# Nanobody edits against a rhodanese domain

The target is a rhodanese domain-containing protein from an Alphaproteobacteria bacterium.

Target sequence: MKFIKPKDLTEKSFILDVREEDEHKEESLEYNHILKPLKTLEPEIFIKEHKLSGDETINIICSSGGRASEAAQMFEKHGYDNVAVVIGGMIEADYEGVPIVRN

Starting nanobody: DVQLVESGGGLVQAGGSLGLSCAASGTLYNVALMGWYRQAPGKQREMVATSIRPDVLTYADSAKGRFTISRDNAKNTVYLQMNSLKPEDTAVYYCNYLDEDENGEFVQYWGQGTQVTVSS

Here is the predicted structure of the unmutated complex.
């Protein structure tokens, strides 16, 4: 798996948020992203659903990085290796000044 | 080359405590993340605790309130204090460092693991 600093995300990044719905409701990235809680994530279905060919980097974010690392391992086990874990998750994104929506 | 070496594992009764440490040898440039992971037989490796900075710590739900991660940047060492241990905590515990080199490339290092066994 690869790693990316939150500040290196852009509006063009393909972003998967694996947090729970209640966490996402309180705060989320302004950049486009997909919410799929880790416990409901099925990599093979996700790849097919979003027509991912392996050339697209899936940038995976959670609150701090732990759940994102688990999700990255799940994708790798299913043969999708082009994954990047967002270092420090939403906590570090906030610290680095990535645009965040709060409610 | 960087090598991580865990220590402090062993056999302990339920309700007991263990302190793990992880020391790094070799050249590290800028360690962005230090953490502890564990793997029980037949299970996927899971995060236990991570530290982005000495004051930014994250714990798995199973570890909250019982485990404490800390780091000593001067020694390139990370610690895991485990209290109120349960049989469910039985696993091989791995330390993990994420180092950012001068070129901005991240290199992930894993220790060889230390066995923690909690008997009922």
């Amino acid at each position: 798996m690869k790693f990316i600093k939150p500040k290196d995300l852009t509006e063009k990044s393909f972003i998967l948020d694996v947090r729970e719905e209640d966490e996402h409701k309180e705060e989320s990235l302004e950049y486009n992203h997909i919410l799929k809680p880790l416990k409901t994530l099925e990599p093979e279905i996700f790849i097919k659903e979003h027509k991912l060919s392996g050339d697209e980097t899936i940038n995976i974010i959670c609150s701090s990085g732990g759940r994102a690392s688990e999700a990255a391992q799940m994708f790798e086990k299913h043969g999708y290796d082009n994954v990047a874990v967002v270092i420090g998750g939403m906590i570090e994104a906030d610290y680095e000044g990535v645009p965040i929506v709060r409610n | 080359d960087v090598q991580l070496v865990e220590s402090g594992g062993g056999l302990v009764q339920a309700g007991g405590s263990l302190g793990l440490s992880c020391a790094a040898s070799g050249t590290l440039y800028n360690v962005a993340l230090m953490g502890w992971y564990r793997q029980a037989p037949g299970k996927q490796r899971e995060m236990v605790a991570t530290s982005i900075r000495p004051d930014v710590l994250t714990y798995a739900d199973s570890a909250k309130g019982r485990f404490t991660i800390s780091r000593d940047n001067a020694k390139n060492t990370v610690y895991l204090q485990m209290n109120s241990l349960k049989p469910e905590d039985t696993a091989v515990y791995y330390c993990n460092y994420l180092d950012e080199d001068e070129n901005g490339e991240f290199v992930q290092y894993w220790g060889q693991g230390t066995q923690v066994t909690v008997s009922s």

## The site

The site includes the target's Ser64–Gly65–Gly66 loop, where small residues leave the backbone accessible. Nearby are its hydrophobic Phe3, Ile87 and Ile91 and charged Arg67 and Glu92. Numbering is sequential along each chain and follows no antibody scheme.

All structures and binding effects here come from computation, not measurement. Each design edits the working design, meaning the best nanobody so far. The starting nanobody has no reliably predicted position on the target.

## The binder's CDR2 and CDR3 loops

Ile52Glu/Arg53Asp leaves the binder's predicted hold looser than at the start. CDR2 gains two acidic side chains, but neither version docks reliably, so contacts cannot explain the loss.

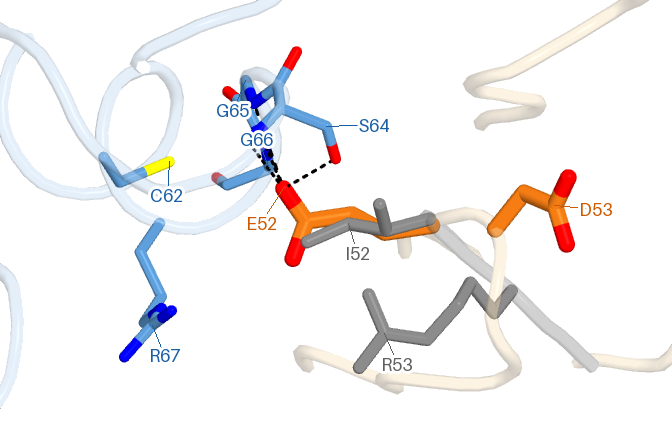
Ile52Glu/Arg53Asp near target Ser64 and Arg67, with the old binder laid onto the new pose, old side chains gray, new ones orange and target residues blue. Here and below, any dashes link polar atoms that lie close in one sampled model; the text counts only contacts that most of the models share.

With Leu98Gly/Phe106Tyr, predicted binding goes down. CDR3 loses a hydrophobic side chain and gains a hydroxyl, and the binder's placement stays uncertain.

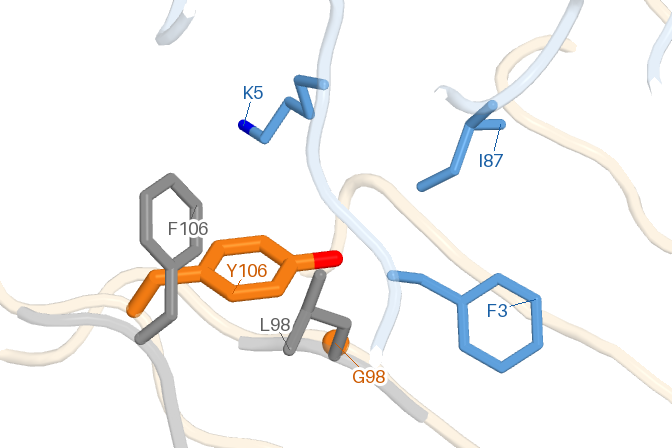
Leu98Gly/Phe106Tyr near target Phe3, Lys5 and Ile87, with the old binder superimposed on the new pose.

Ile52Asn/Thr58Tyr is modeled next and appears to impair binding. An amide at 52 and a bulky ring at 58 produce no dependable interface.

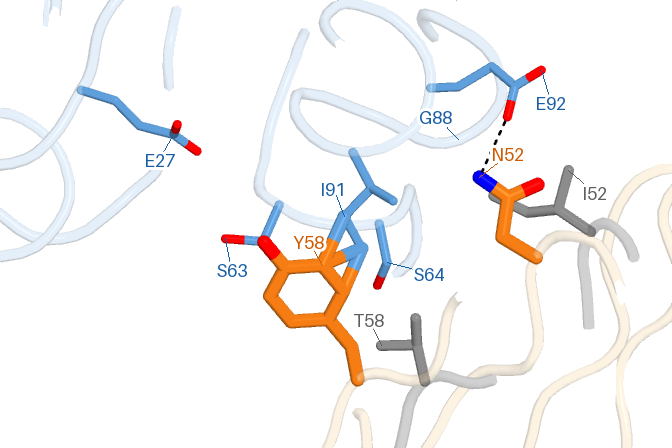
Ile52Asn/Thr58Tyr near target Ser64, Ile91 and Glu92.

Ile52Leu/Gln108Gly loosens the predicted hold. One edit shifts a methyl branch and the other removes a CDR3 side chain, and their effects cannot be separated.

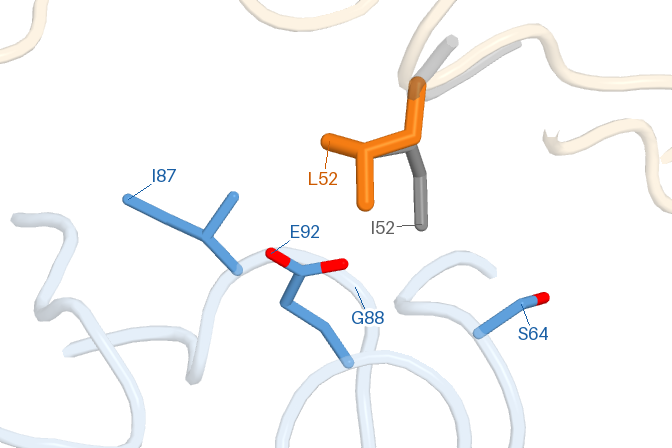
Ile52Leu near target Ser64, Ile87 and Glu92.

If you make Arg53His/Leu98Phe, computed binding falls. Both positions take on aromatic rings, with no trustworthy contacts to show why this fares worse.

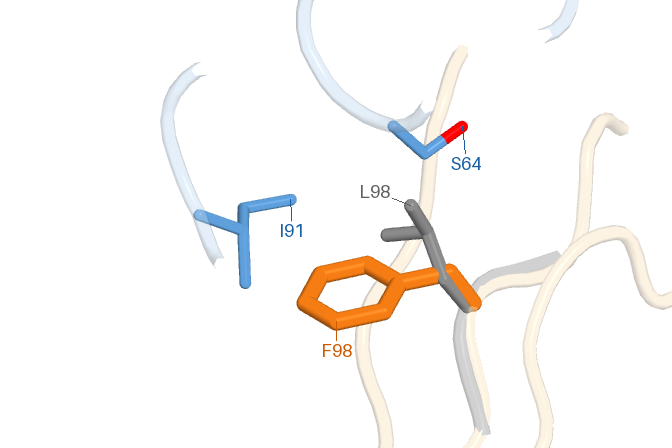
Leu98Phe near target Ser64 and Ile91, with the old binder overlaid on the new pose.

Arg53Glu alone appears to weaken binding in the model. Docking remains unsettled, but this isolated reversal suggests that position 53 suits a positive charge better than a negative one.

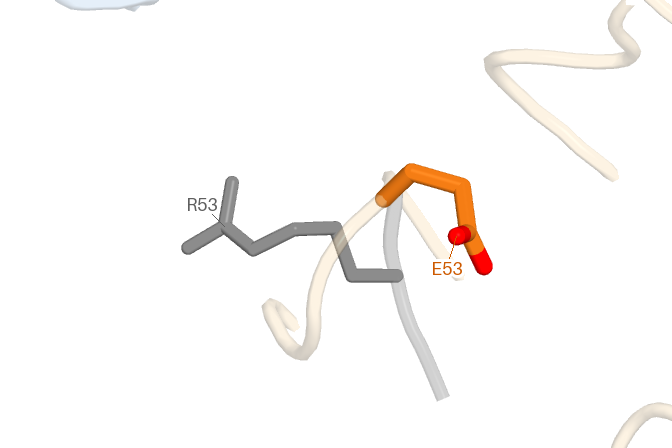
Arg53Glu, with the old binder overlaid on the new pose and no target residue near enough to draw.

Arg53Met/Thr58Asp leaves the expected grip looser. CDR2 loses a positive charge and gains a negative one, without settling on the target.

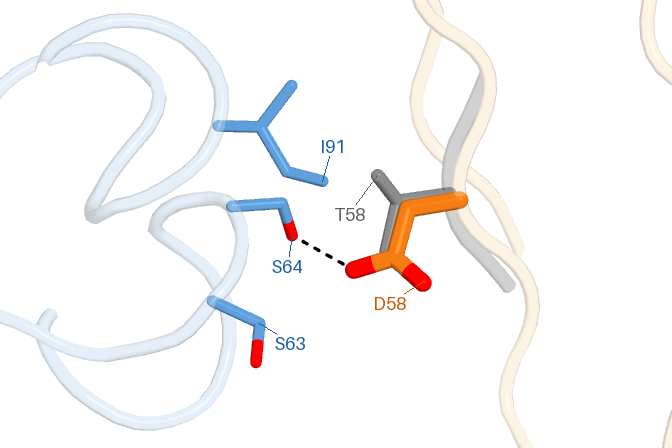
Thr58Asp near target Ser63, Ser64 and Ile91.

With Leu98Tyr/Phe106Gln, predicted binding drops. Both CDR3 side chains become more polar, and the complex is too uncertain to interpret. The starting nanobody is still the working design.

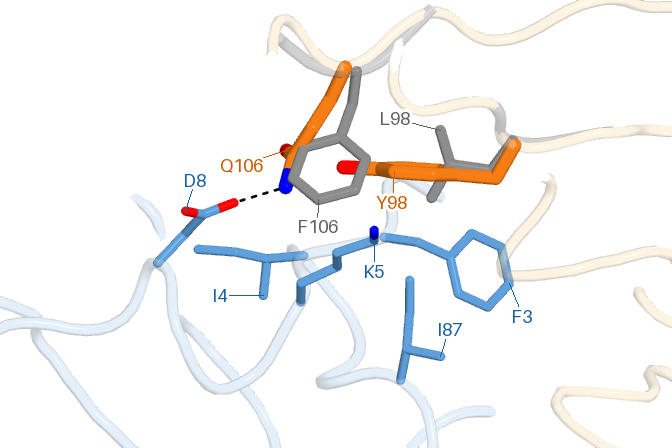
Leu98Tyr/Phe106Gln near target Phe3, Lys5 and Ile87, with the old binder superimposed on the new pose.

Thr58Asp, modeled alone, appears to enhance binding and is carried forward. The binder now takes a defined position, with Asp58 resting against target Ser64 and hydrogen bonding to it. A short carboxylate is a good acceptor for serine, which may help anchor CDR2. The same edit lost ground when paired with Arg53Met, so its benefit seems to rely on the binder's Arg53.

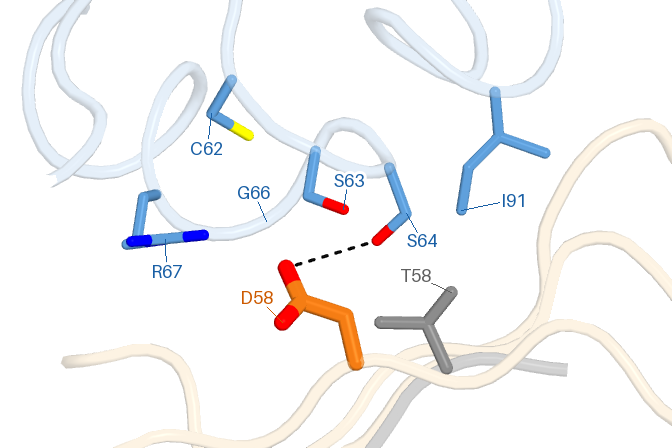
Thr58Asp near target Ser64, Gly66 and Arg67.

Arg53His/Leu98Pro leaves the predicted hold far looser than the working design's. Before the edits, Arg53 forms a salt bridge with target Glu92 and lies against Tyr95, while the binder's Leu98 meets target Phe3 and Ile87. Afterward, the docking is unreliable. Histidine lacks arginine's reach and dependable charge, and proline can distort a strand, so either could be responsible.

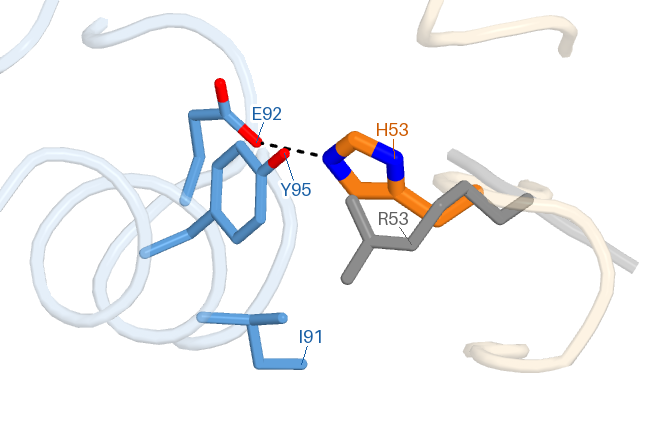
Arg53His near target Ile91, Glu92 and Tyr95.

## The surface around target Ser64 and Ile91

If you make Leu33Tyr/Leu57Thr, predicted binding goes up, and both edits join the working design. In CDR1, Leu33 only grazes target Ser64, and Tyr33 is similarly light on target Phe3 and Ser69. Position 57 in CDR2 has no persistent contact in either form. The binder's framework Gln44 gains a hydrogen bond to the backbone of target Glu70, perhaps through a shift in seating, but the edited residues' own contacts explain little.

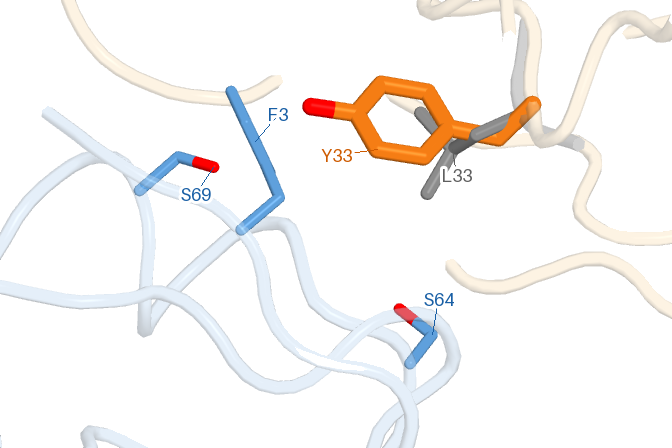
Leu33Tyr near target Phe3, Ser64 and Ser69.

Arg53Thr/Val56Leu appears to impair modeled binding severely, and the binder loses its defined placement. Threonine cannot replace arginine's salt bridge to target Glu92, and leucine may be too large where Val56 meets target Ile91. Neither effect is isolated, although this is another loss involving the removal of Arg53.

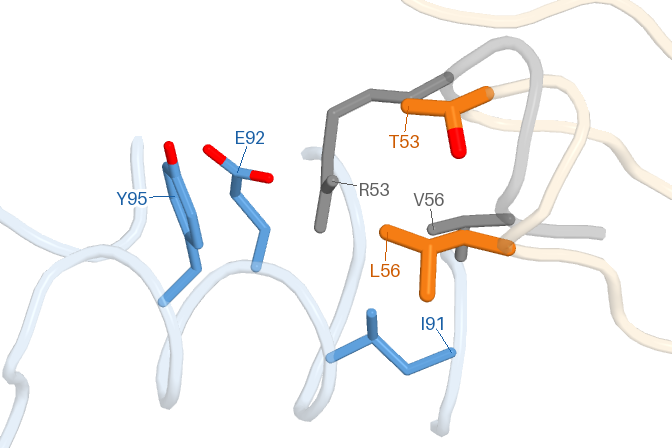
Arg53Thr/Val56Leu near target Ile91, Glu92 and Tyr95.

Ile52Arg loosens the computed hold. Ile52 sits against target Ser64, Gly88 and Ile91, whereas arginine lies along Ile87, Gly88 and Glu92 and forms a salt bridge with that glutamate. The binder's Asp58 gains a hydrogen bond to the backbone of target Gly66, but the bonds from binder Gln44 to target Glu70 and from binder Thr50 to target Ser64 disappear. The new charge pair probably does not repay the rearrangement needed to fit so long a side chain.

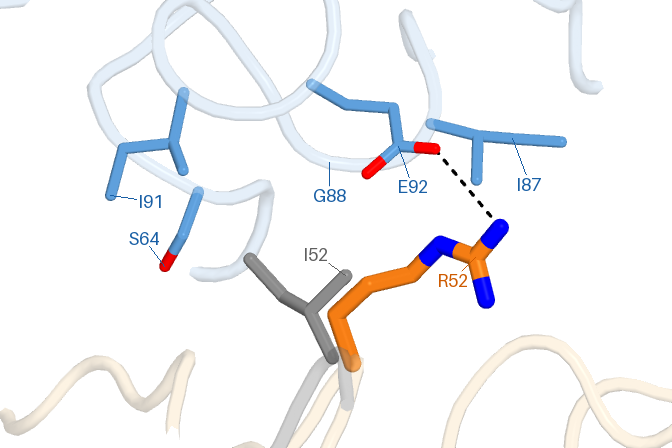
Ile52Arg near target Ile87, Gly88 and Glu92.

With Asp58Gln/Leu98Met, predicted binding falls sharply and no dependable complex remains. The edits replace the carboxylate bonded to target Ser64 and the branched side chain against target Phe3 and Ile87. Both substitutes are longer and more flexible, so keeping the general polar or hydrophobic character may not be enough at one or both positions.

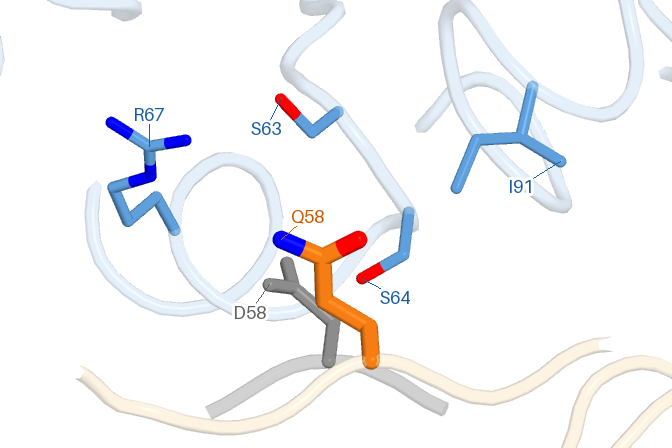
Asp58Gln near target Ser64, Arg67 and Ile91.

Ile52Pro/Val56Ala appears to enhance binding in the model, and both edits are kept. The partners do not change: Pro52 fits against target Ser64, Gly88 and Ile91, and Ala56 still reaches target Ile91. Proline may stiffen CDR2 in a useful shape, or the smaller side chains may allow a closer approach, but the contacts alone do not explain the gain.

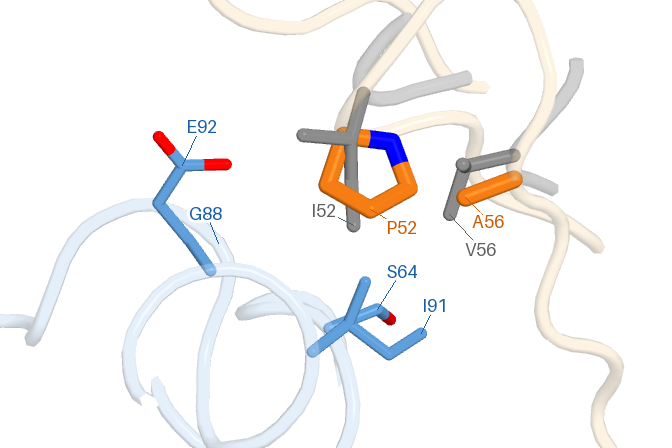
Ile52Pro/Val56Ala near target Ser64, Gly88 and Ile91.

## The target's loops at Gly65 and Gly88

Ala32Leu/Tyr33Arg leaves the predicted hold tighter and becomes the working design. Ala32 only brushes target Ile87, while leucine makes fuller hydrophobic contact. Tyr33, which by now rests against target Gly65, gives way to an arginine that hydrogen bonds to that glycine's backbone and to target Ser69. Arginine's long reach and hydrogen bond donors plausibly suit this exposed backbone, though either CDR1 edit could supply the gain.

Elsewhere, the binder's Tyr37 gains a hydrogen bond to the backbone of target Gly66. Binder Thr50 exchanges its hydrogen bond to target Ser64 for close contact with Ser64 and Gly66.

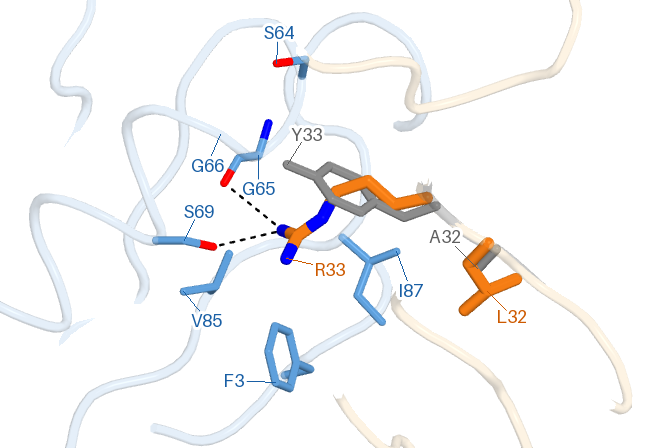
Ala32Leu/Tyr33Arg near target Gly65, Ser69 and Ile87.

If you make Arg33Glu/Pro52Ile, predicted binding drops steeply. Glutamate loses the bonds to target Gly65 and Ser69 and only skims Ser64 and Gly88. The restored Ile52 meets target Gly88 and Glu92 but misses Ser64 and Ile91. The binder also loses its Tyr37 bond and Thr50 packing. A carboxylate cannot donate hydrogen bonds as arginine does, which may unseat this region, although the loss of proline could also contribute.

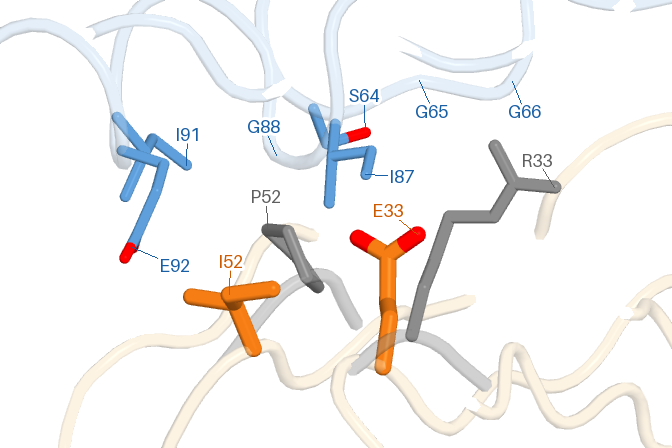
Arg33Glu/Pro52Ile near target Ser64, Gly65, Gly88 and Glu92.

Arg33Leu/Pro52Val appears to impair modeled binding. Leucine cannot make arginine's hydrogen bonds and has only faint contact with target Ser64, while valine meets target Gly88 and Glu92. The binder's Thr50 regains its bond to target Ser64 but loses its packing. Binder Tyr37 keeps its backbone bond this time, which may be why the loss is smaller than with Arg33Glu/Pro52Ile.

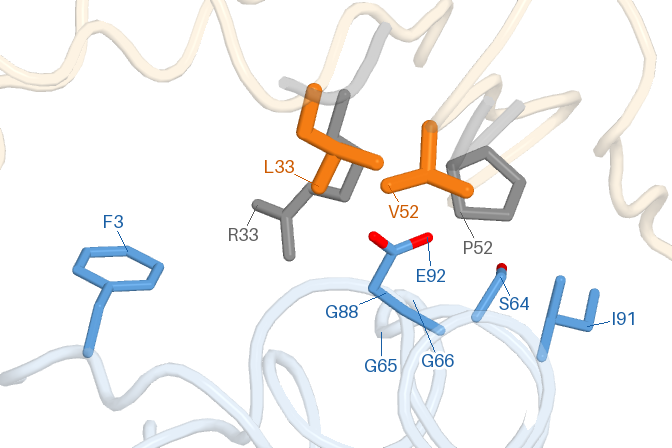
Arg33Leu/Pro52Val near target Ser64, Gly66, Gly88 and Glu92.

Pro52Phe/Leu98Ala leaves the expected hold much looser, and the binder no longer docks reliably. Phenylalanine may crowd the space proline fills beside target Ser64, Gly88 and Ile91, while alanine is probably too short to cover target Phe3 and Ile87.

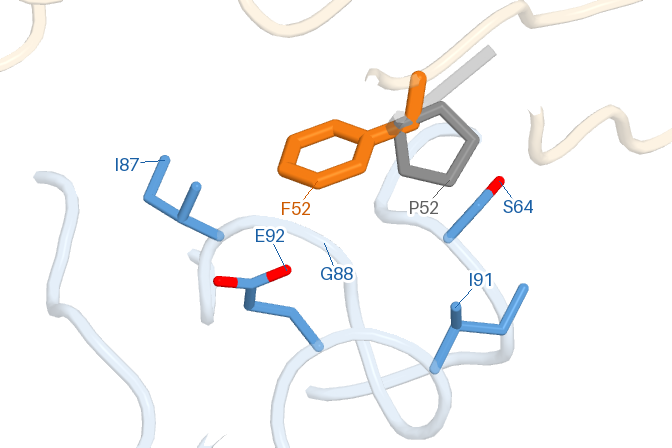
Pro52Phe near target Ser64, Gly88 and Ile91.

## The whole interface

The best design carries Ala32Leu/Leu33Arg/Ile52Pro/Val56Ala/Leu57Thr/Thr58Asp. It has a well-defined modeled interface and is predicted to bind far better than the starting nanobody.

Final sequence: DVQLVESGGGLVQAGGSLGLSCAASGTLYNVLRMGWYRQAPGKQREMVATSPRPDATDYADSAKGRFTISRDNAKNTVYLQMNSLKPEDTAVYYCNYLDEDENGEFVQYWGQGTQVTVSS

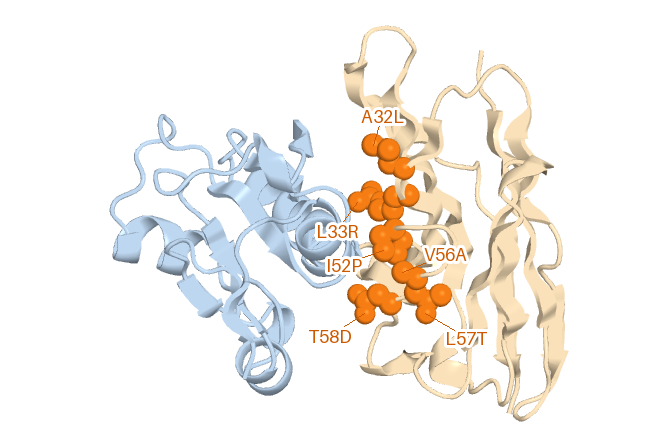
The final complex, with the target pale blue, the binder pale orange and side chains that differ from the start as orange spheres.

Around the target's Ser64–Gly66 loop, the predictions favor hydrogen bonding partners. Binder Asp58, the only improvement isolated as a single edit, bonds to target Ser64 and in the final complex forms a salt bridge with Arg67, despite the like charge of target Glu23 nearby. Binder Arg33 and Tyr37 engage the loop's backbone. The framework adds a backbone hydrogen bond from Met47 to target Glu70 and a salt bridge from Asp61 to target Lys39.

Beside target Ile91, they favor compact side chains, as in binder Pro52 and Ala56, with a long positive one at 53 to reach target Glu92 and Tyr95. Over the target's Phe3 and Ile87 patch, they favor hydrophobic cover from binder Leu32, Leu98 and Phe106, bordered by a salt bridge from binder Glu100 to target Lys5.

The predictions argue against long or bulky residues at binder position 52 and against giving up the hydrogen bonds of Arg33 or the carboxylate of Asp58. Every design that replaces Arg53 or Leu98 also fares worse, so both are best kept, although the evidence for Leu98 comes entirely from paired edits.